Substitutions in a minibinder against an EthD domain-containing protein

The starting design is a helical minibinder of 81 residues, set against a bacterial EthD domain-containing protein through its first and fourth helices. Every structure and outcome here is computed, and none has been checked by experiment.

Target sequence: MIKTIGLLTRKDDWTHEQFMKHWVEVHAPLAHAVPGLRRYVQNHIKGERTRADIPATEVAIDGIAELWFDDQAALEAAAQTPEMKALHADGAKFIGRIRSYVIDEKTVIG

Starting binder sequence: DEEAEESLEIVLSSLERKDPGLAREARRRRREKEESGEKSMREIAKEVIREAMELVRKSGLSEEDKRYALKHFQYFLNELN

Predicted structure:
Amino acid sequence: MIKTIGLLTRKDDWTHEQFMKHWVEVHAPLAHAVPGLRRYVQNHIKGERTRADIPATEVAIDGIAELWFDDQAALEAAAQTPEMKALHADGAKFIGRIRSYVIDEKTVIG
Amino acid sequence: DEEAEESLEIVLSSLERKDPGLAREARRRRREKEESGEKSMREIAKEVIREAMELVRKSGLSEEDKRYALKHFQYFLNELN
């Protein structure tokens, strides 16, 4: 499997609560419809933890999206579907900033 | 009306992946409305999506599948208004 994660920041004129509600109630059903998307996890941020010994980053985020596909070809095929295009169009309504990564998972404790 | 046709096809394809029998019935109703010639494609799309939602509500699909399908289809109804 191949995994991607997205670090999501709400639009300026949205509250965190509005972001979370739209994300799970409107955005999630659109994601559920995407062909080839094997697993989709929304990480709704409940709070922030800090360390006295390591300064926090300046970037604030409202959510972390995790997506799994069978392989790179499946990811690319899904990206061409009308369902993924609709998902991205909805995302643009409430997401102000995004940074996405392709992930190589290293399982240390299963 | 490309938007209406695209939205309807997304709904029907999604329904087909979950329950081919319901999708066949929704497509049959689409054909009937098109053959009558009385309504725009946009009105036909909205009517068929609403009827697909009712088919889902009355179906034997899991409550989870119903919840996601109904919210997914409602999104497209809202977009066509």

Binder helix 4 runs across a mostly helical patch comprising the target's Val26, Ala28, Pro29, Leu30, His32, Ala33, Ala86, Asp90 and Lys93. Binder helix 1 meets the target's Pro82 and Glu83, and its Pro35 in a loop. Each trial makes one substitution in the binder and compares it with the baseline, the best design so far.

Trial 1. What does Ile10Glu do in binder helix 1, where isoleucine rests against the target's Pro82 and Glu83? Prediction: The variant is a far poorer predicted binder, and it cannot be placed on the target with confidence. Glutamate probably gives up nonpolar packing on the proline while bringing a negative charge close to another.

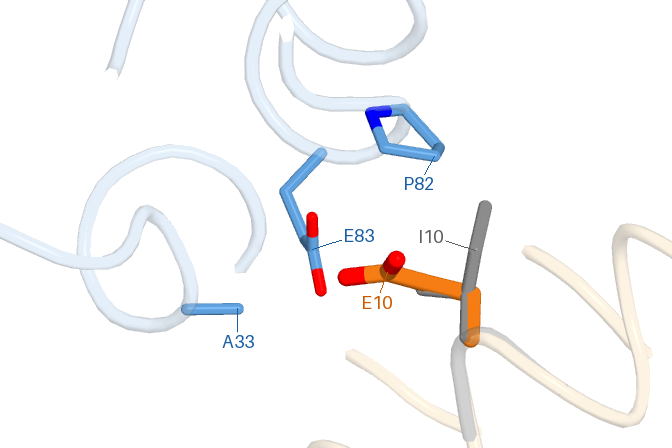
Ile10Glu laid onto the baseline pose near Ala33, Pro82 and Glu83, with the old side chain gray, the new one orange and target residues blue. Only one of the repeated predictions is pictured each time, with dashes for its possible hydrogen bonds; the text goes by what most predictions agree on, which may be fewer bonds.

Trial 2. The binder's Glu79, in helix 4, forms a salt bridge with the target's Lys93. How does Glu79Arg fare? Prediction: Arginine makes a much poorer predicted binder, with no dependable pose. Reversing the charge likely turns attraction to the lysine into repulsion.

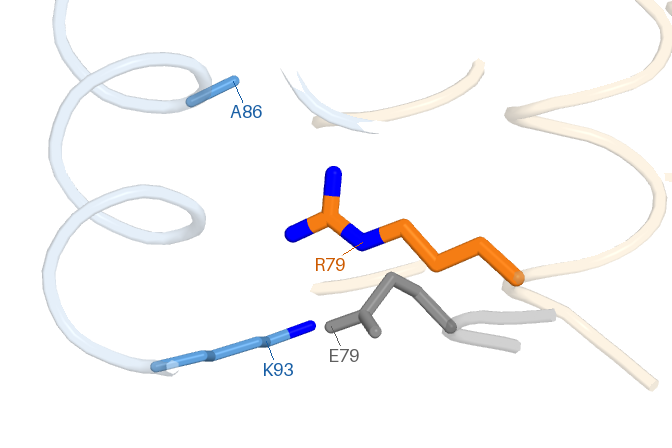
Glu79Arg with the target's Ala86 and Lys93.

Trial 3. What about Glu79Asp, which puts a shorter acid in place of that same partner of the target's Lys93? Prediction: This is a poorer predicted binder, though the loss is smaller than with arginine. Its placement is uncertain. Aspartate keeps the charge but is one carbon shorter, so it may struggle to reach the lysine.

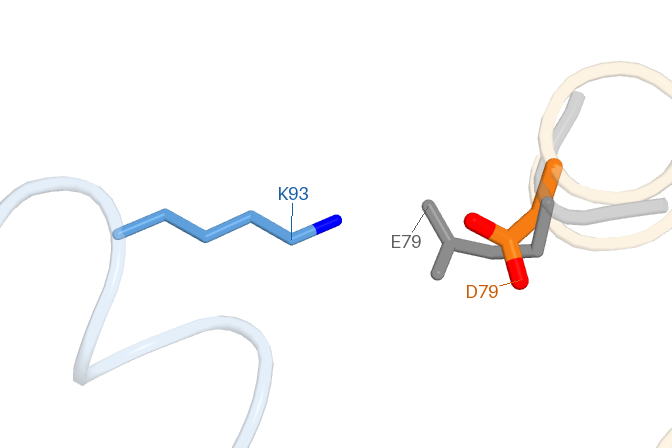
Glu79Asp with the target's Lys93.

Trial 4. In binder helix 4, Tyr68 lies against the target's Ala28, Pro29 and His32. What follows from Tyr68Lys? Prediction: The result is a far poorer predicted binder that settles into no reliable position. A thin, charged chain presumably cannot replace the broad face that tyrosine presents to the proline and histidine rings.

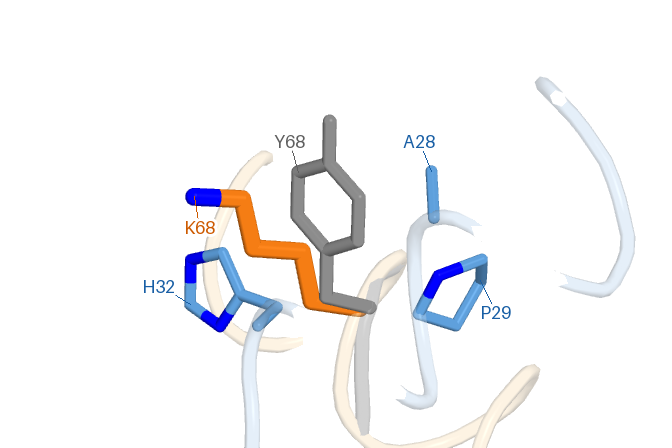
Tyr68Lys laid onto the baseline pose, with the target's Ala28, Pro29 and His32.

Trial 5. How does Lys71Glu affect helix 4, where the binder's lysine leans on the target's Pro29? Prediction: It yields a much poorer predicted binder, without a trustworthy pose. Lysine's long hydrocarbon stem may cover the proline better than glutamate can, and the new negative charge may be unwelcome near the target's Glu25.

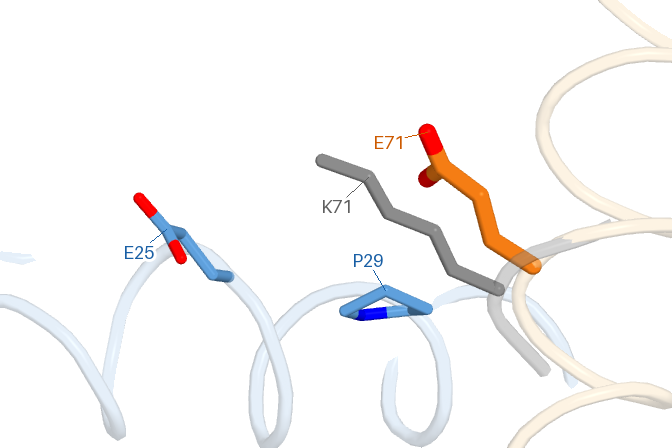
Lys71Glu with the target's Glu25 and Pro29.

Trial 6. The binder's Tyr75, also in helix 4, contacts the target's Val26, Leu30 and Asp90 and hydrogen-bonds to its Lys93. What comes of Tyr75Gln? Prediction: The design becomes a far poorer predicted binder, and its docking is unresolved. Glutamine can form hydrogen bonds, but it probably lacks the ring surface needed to cover the valine and leucine.

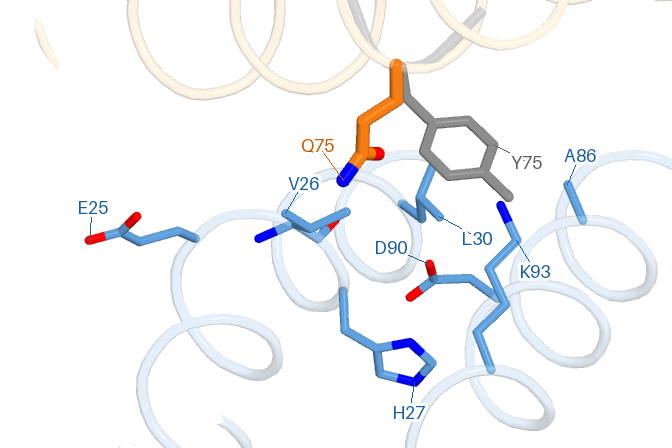
Tyr75Gln laid onto the baseline pose, with target residues including Val26, Leu30, Asp90 and Lys93.

Trial 7. What happens with Tyr68Leu, which offers leucine to the target's Ala28, Pro29 and His32 in place of tyrosine? Prediction: A far poorer predicted binder results, with no clear seat on the target. Hydrophobic character alone seems insufficient, perhaps because branched leucine has neither tyrosine's flat shape nor its reach.

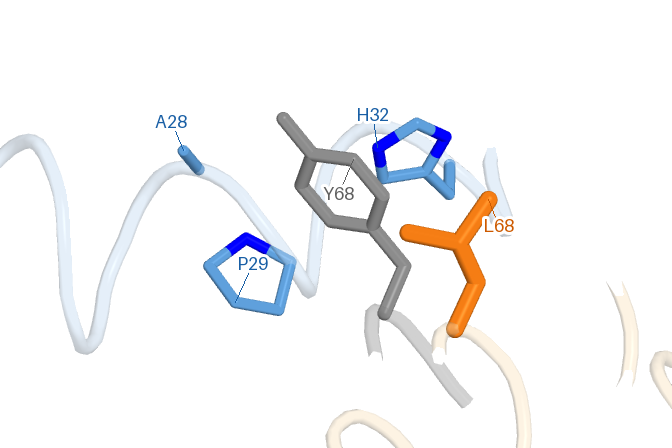
Tyr68Leu with the target's Ala28, Pro29 and His32.

Trial 8. Tyr68His swaps the ring resting on the target's Ala28, Pro29 and His32 for a different aromatic ring. How does it compare? Prediction: Histidine gives a much poorer predicted binder, and the pose is again doubtful. Its ring is smaller and more polar. Together with lysine and leucine, it suggests that this site favors a large aromatic face.

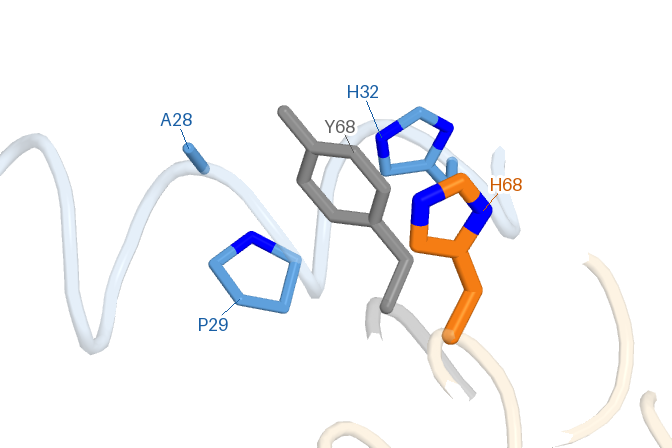
Tyr68His with the target's Ala28, Pro29 and His32.

Trial 9. What is the effect of Tyr75Ser, at the binder position that spans the target's Val26, Leu30, Asp90 and Lys93? Prediction: This variant is a far poorer predicted binder, for which no firm placement emerges. Serine retains a hydroxyl, but likely holds it too near the backbone to reach the lysine and leaves the nonpolar patch uncovered.

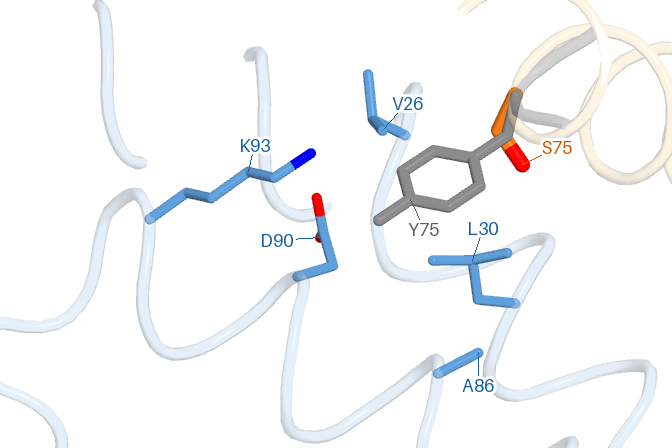
Tyr75Ser laid onto the baseline pose, with the target's Val26, Leu30, Ala86, Asp90 and Lys93.

Trial 10. How does Glu79Lys do, replacing the binder glutamate that pairs with the target's Lys93? Prediction: It is a much poorer predicted binder and lacks a convincing pose. Both positive side chains cost more than aspartate does, which suggests that charge matters most here and length also contributes.

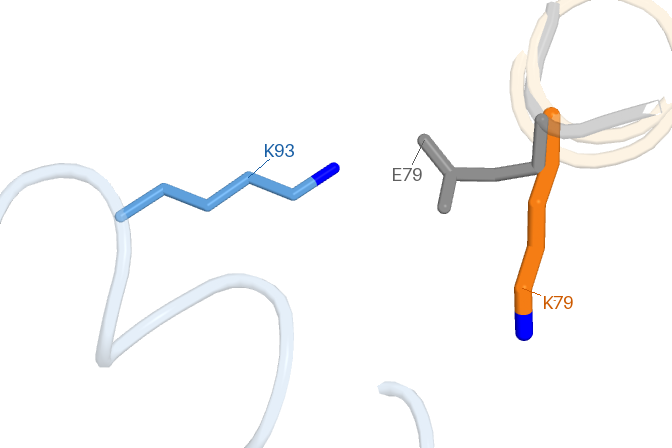
Glu79Lys laid onto the baseline pose, with the target's Lys93.

Trial 11. The binder's Glu64, in helix 4, only grazes the target's His32. What does Glu64Ile bring? Prediction: The outcome is a far poorer predicted binder, with its position on the target in doubt. So light a contact does not explain the loss. Possibly an exposed, beta-branched hydrophobic residue suits this part of the helix less well than glutamate.

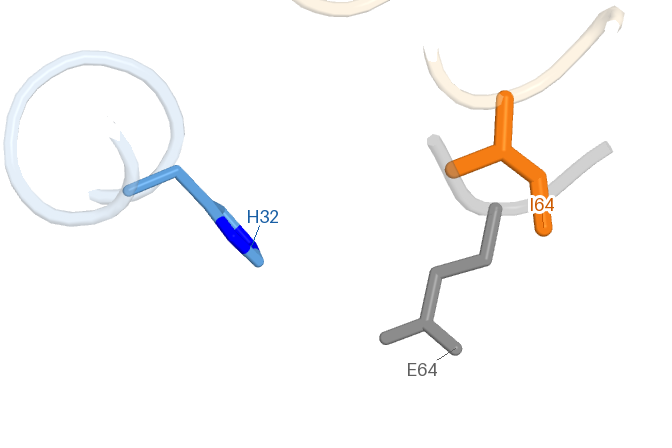
Glu64Ile with the target's His32.

Trial 12. In binder helix 4, His72 sits against the target's Pro29, Leu30 and Ala33. How does His72Met fare? Prediction: The variant is a better predicted binder and becomes the baseline. Methionine keeps the contacts with Pro29 and Ala33, though not Leu30, and the binder's Arg17 gains a hydrogen bond to the backbone of the target's Ala33. A flexible, nonpolar chain probably suits this hydrophobic patch better than a polar ring.

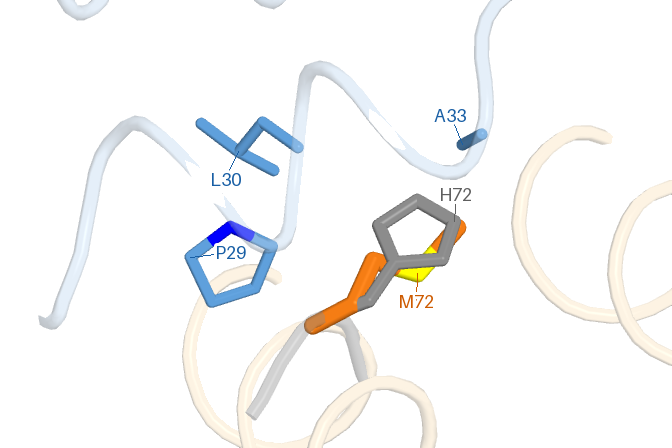
His72Met with the target's Pro29, Leu30 and Ala33.

Trial 13. What does Ser14Asn do in binder helix 1, where serine just brushes the target's Ala33? Prediction: Asparagine makes a better predicted binder, so it joins Met72 in the baseline. It touches Ala33 as lightly as serine does, and the contacts offer no explanation for the gain.

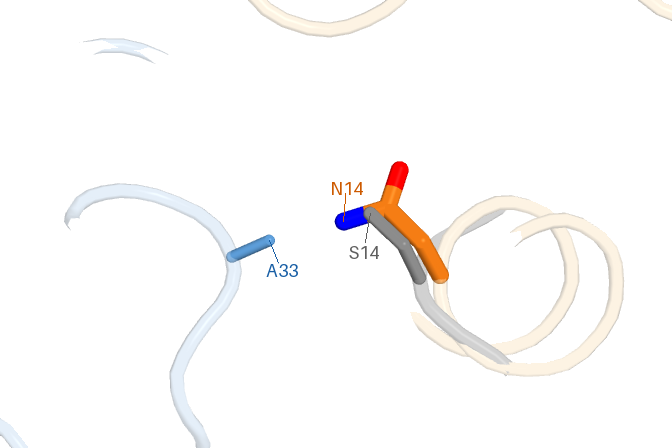
Ser14Asn with the target's Ala33.

Trial 14. The binder's Met72 now rests on the target's Pro29 and Ala33. What follows from Met72Tyr? Prediction: This is a far poorer predicted binder, and methionine stays. Tyrosine contacts Leu30 and Ala33 but loses Pro29. Its large, rigid ring may fit awkwardly in a space that admits histidine and favors the more pliable methionine.

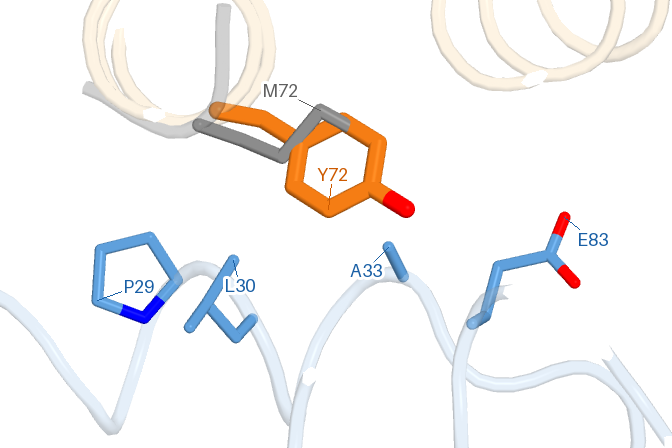
Met72Tyr with the target's Pro29, Leu30, Ala33 and Glu83.

Trial 15. How does Glu6His affect binder helix 1, where glutamate makes only glancing contact with the target's Pro82? Prediction: It produces a much poorer predicted binder. Histidine does pack against Pro82, so the contacts do not account for the decline. Losing a negative charge near the start of a helix, where it is generally stabilizing, may play a part.

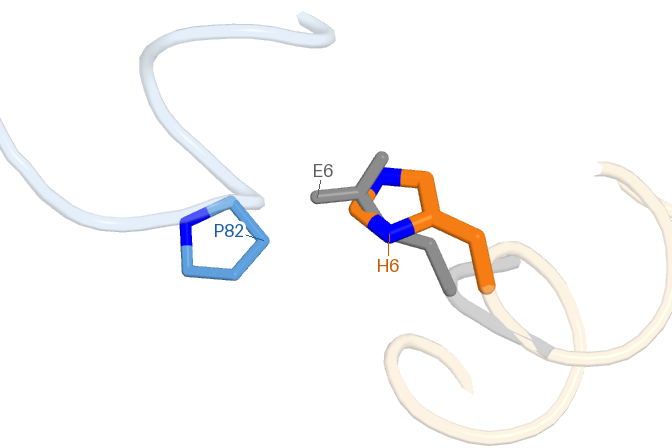
Glu6His with the target's Pro82.

Trial 16. What comes of Tyr75Glu, where the binder's tyrosine touches the target's Val26, Leu30 and Asp90 and hydrogen-bonds to its Lys93? Prediction: The variant is a far poorer predicted binder and has no well-defined pose. Glutamate could in principle pair with the lysine, but it would also approach Asp90. Like glutamine and serine, it probably fails to replace the ring's packing.

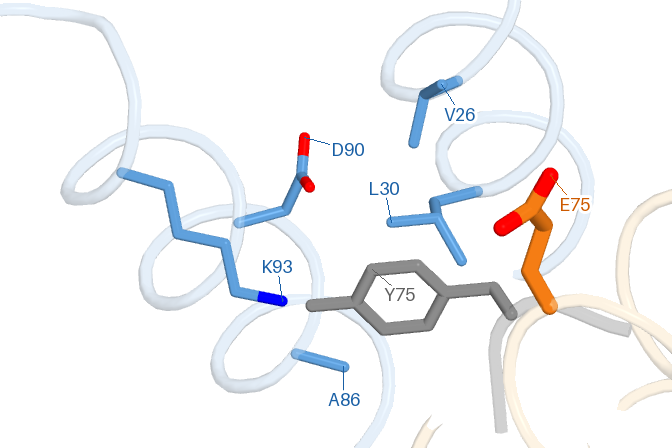
Tyr75Glu with the target's Val26, Leu30, Ala86, Asp90 and Lys93.

Trial 17. The binder's Leu15, in helix 1, has no lasting contact with the target. What does Leu15Met do? Prediction: It gives a better predicted binder and is carried forward. Methionine makes no consistent target contact either, but the binder's Ile10 regains its packing on the target's Glu83, and Met72 picks up the target's Leu30. The effect is likely indirect, perhaps a small adjustment in how the binder's helices sit together.

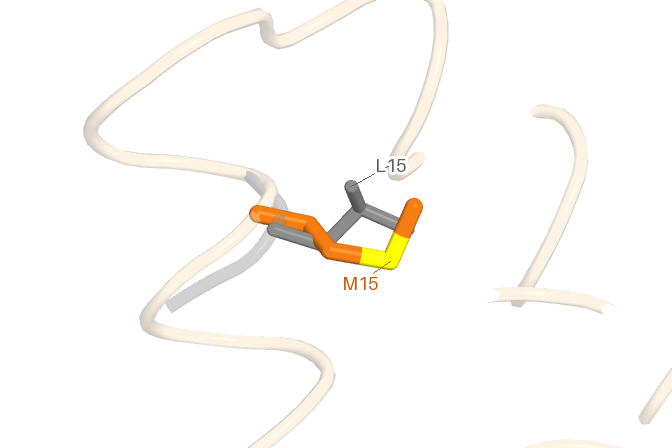
Leu15Met, with no target residue close enough to be drawn.

The best design overall carries His72Met, Ser14Asn and Leu15Met. It is a far better predicted binder than the starting design, and its interface is modelled with confidence.

Final binder sequence: DEEAEESLEIVLSNMERKDPGLAREARRRRREKEESGEKSMREIAKEVIREAMELVRKSGLSEEDKRYALKMFQYFLNELN

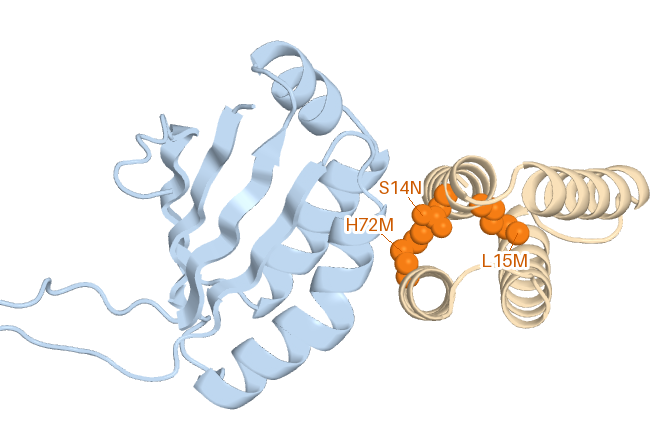
The whole final complex, with the target pale blue, the binder pale orange and the side chains that differ from the start as orange spheres.

What does this target want from a binder? The predictions favor a helix 4 that covers the target's nonpolar patch around Pro29 and Leu30. That means large aromatic side chains at binder positions 68 and 75, where tyrosine outdoes every replacement tried, and a flexible, nonpolar methionine at 72. Lys71 adds packing on the target's Pro29, while Glu79 supplies a long acidic partner for its Lys93. The binder's Phe76 contacts the target's Leu30 and Ala86, but its importance is untested.

In helix 1, the predictions favor nonpolar Ile10 against the target's Pro82 and Glu83. The binder's Arg17, also never varied, forms a salt bridge with the target's Glu83, packs against its Pro35 and hydrogen-bonds to its Ala33 backbone. Asn14 and Met15 improve predicted binding with little or no direct contact.

The computed outcomes argue against smaller or charged replacements for the tyrosines, a bulky ring at 72, glutamate at 10 or 71, and a shorter or positive side chain at 79. They also favor keeping the binder's Glu6 and Glu64 over the replacements tried, a reminder that a lightly touching residue is not necessarily free to change.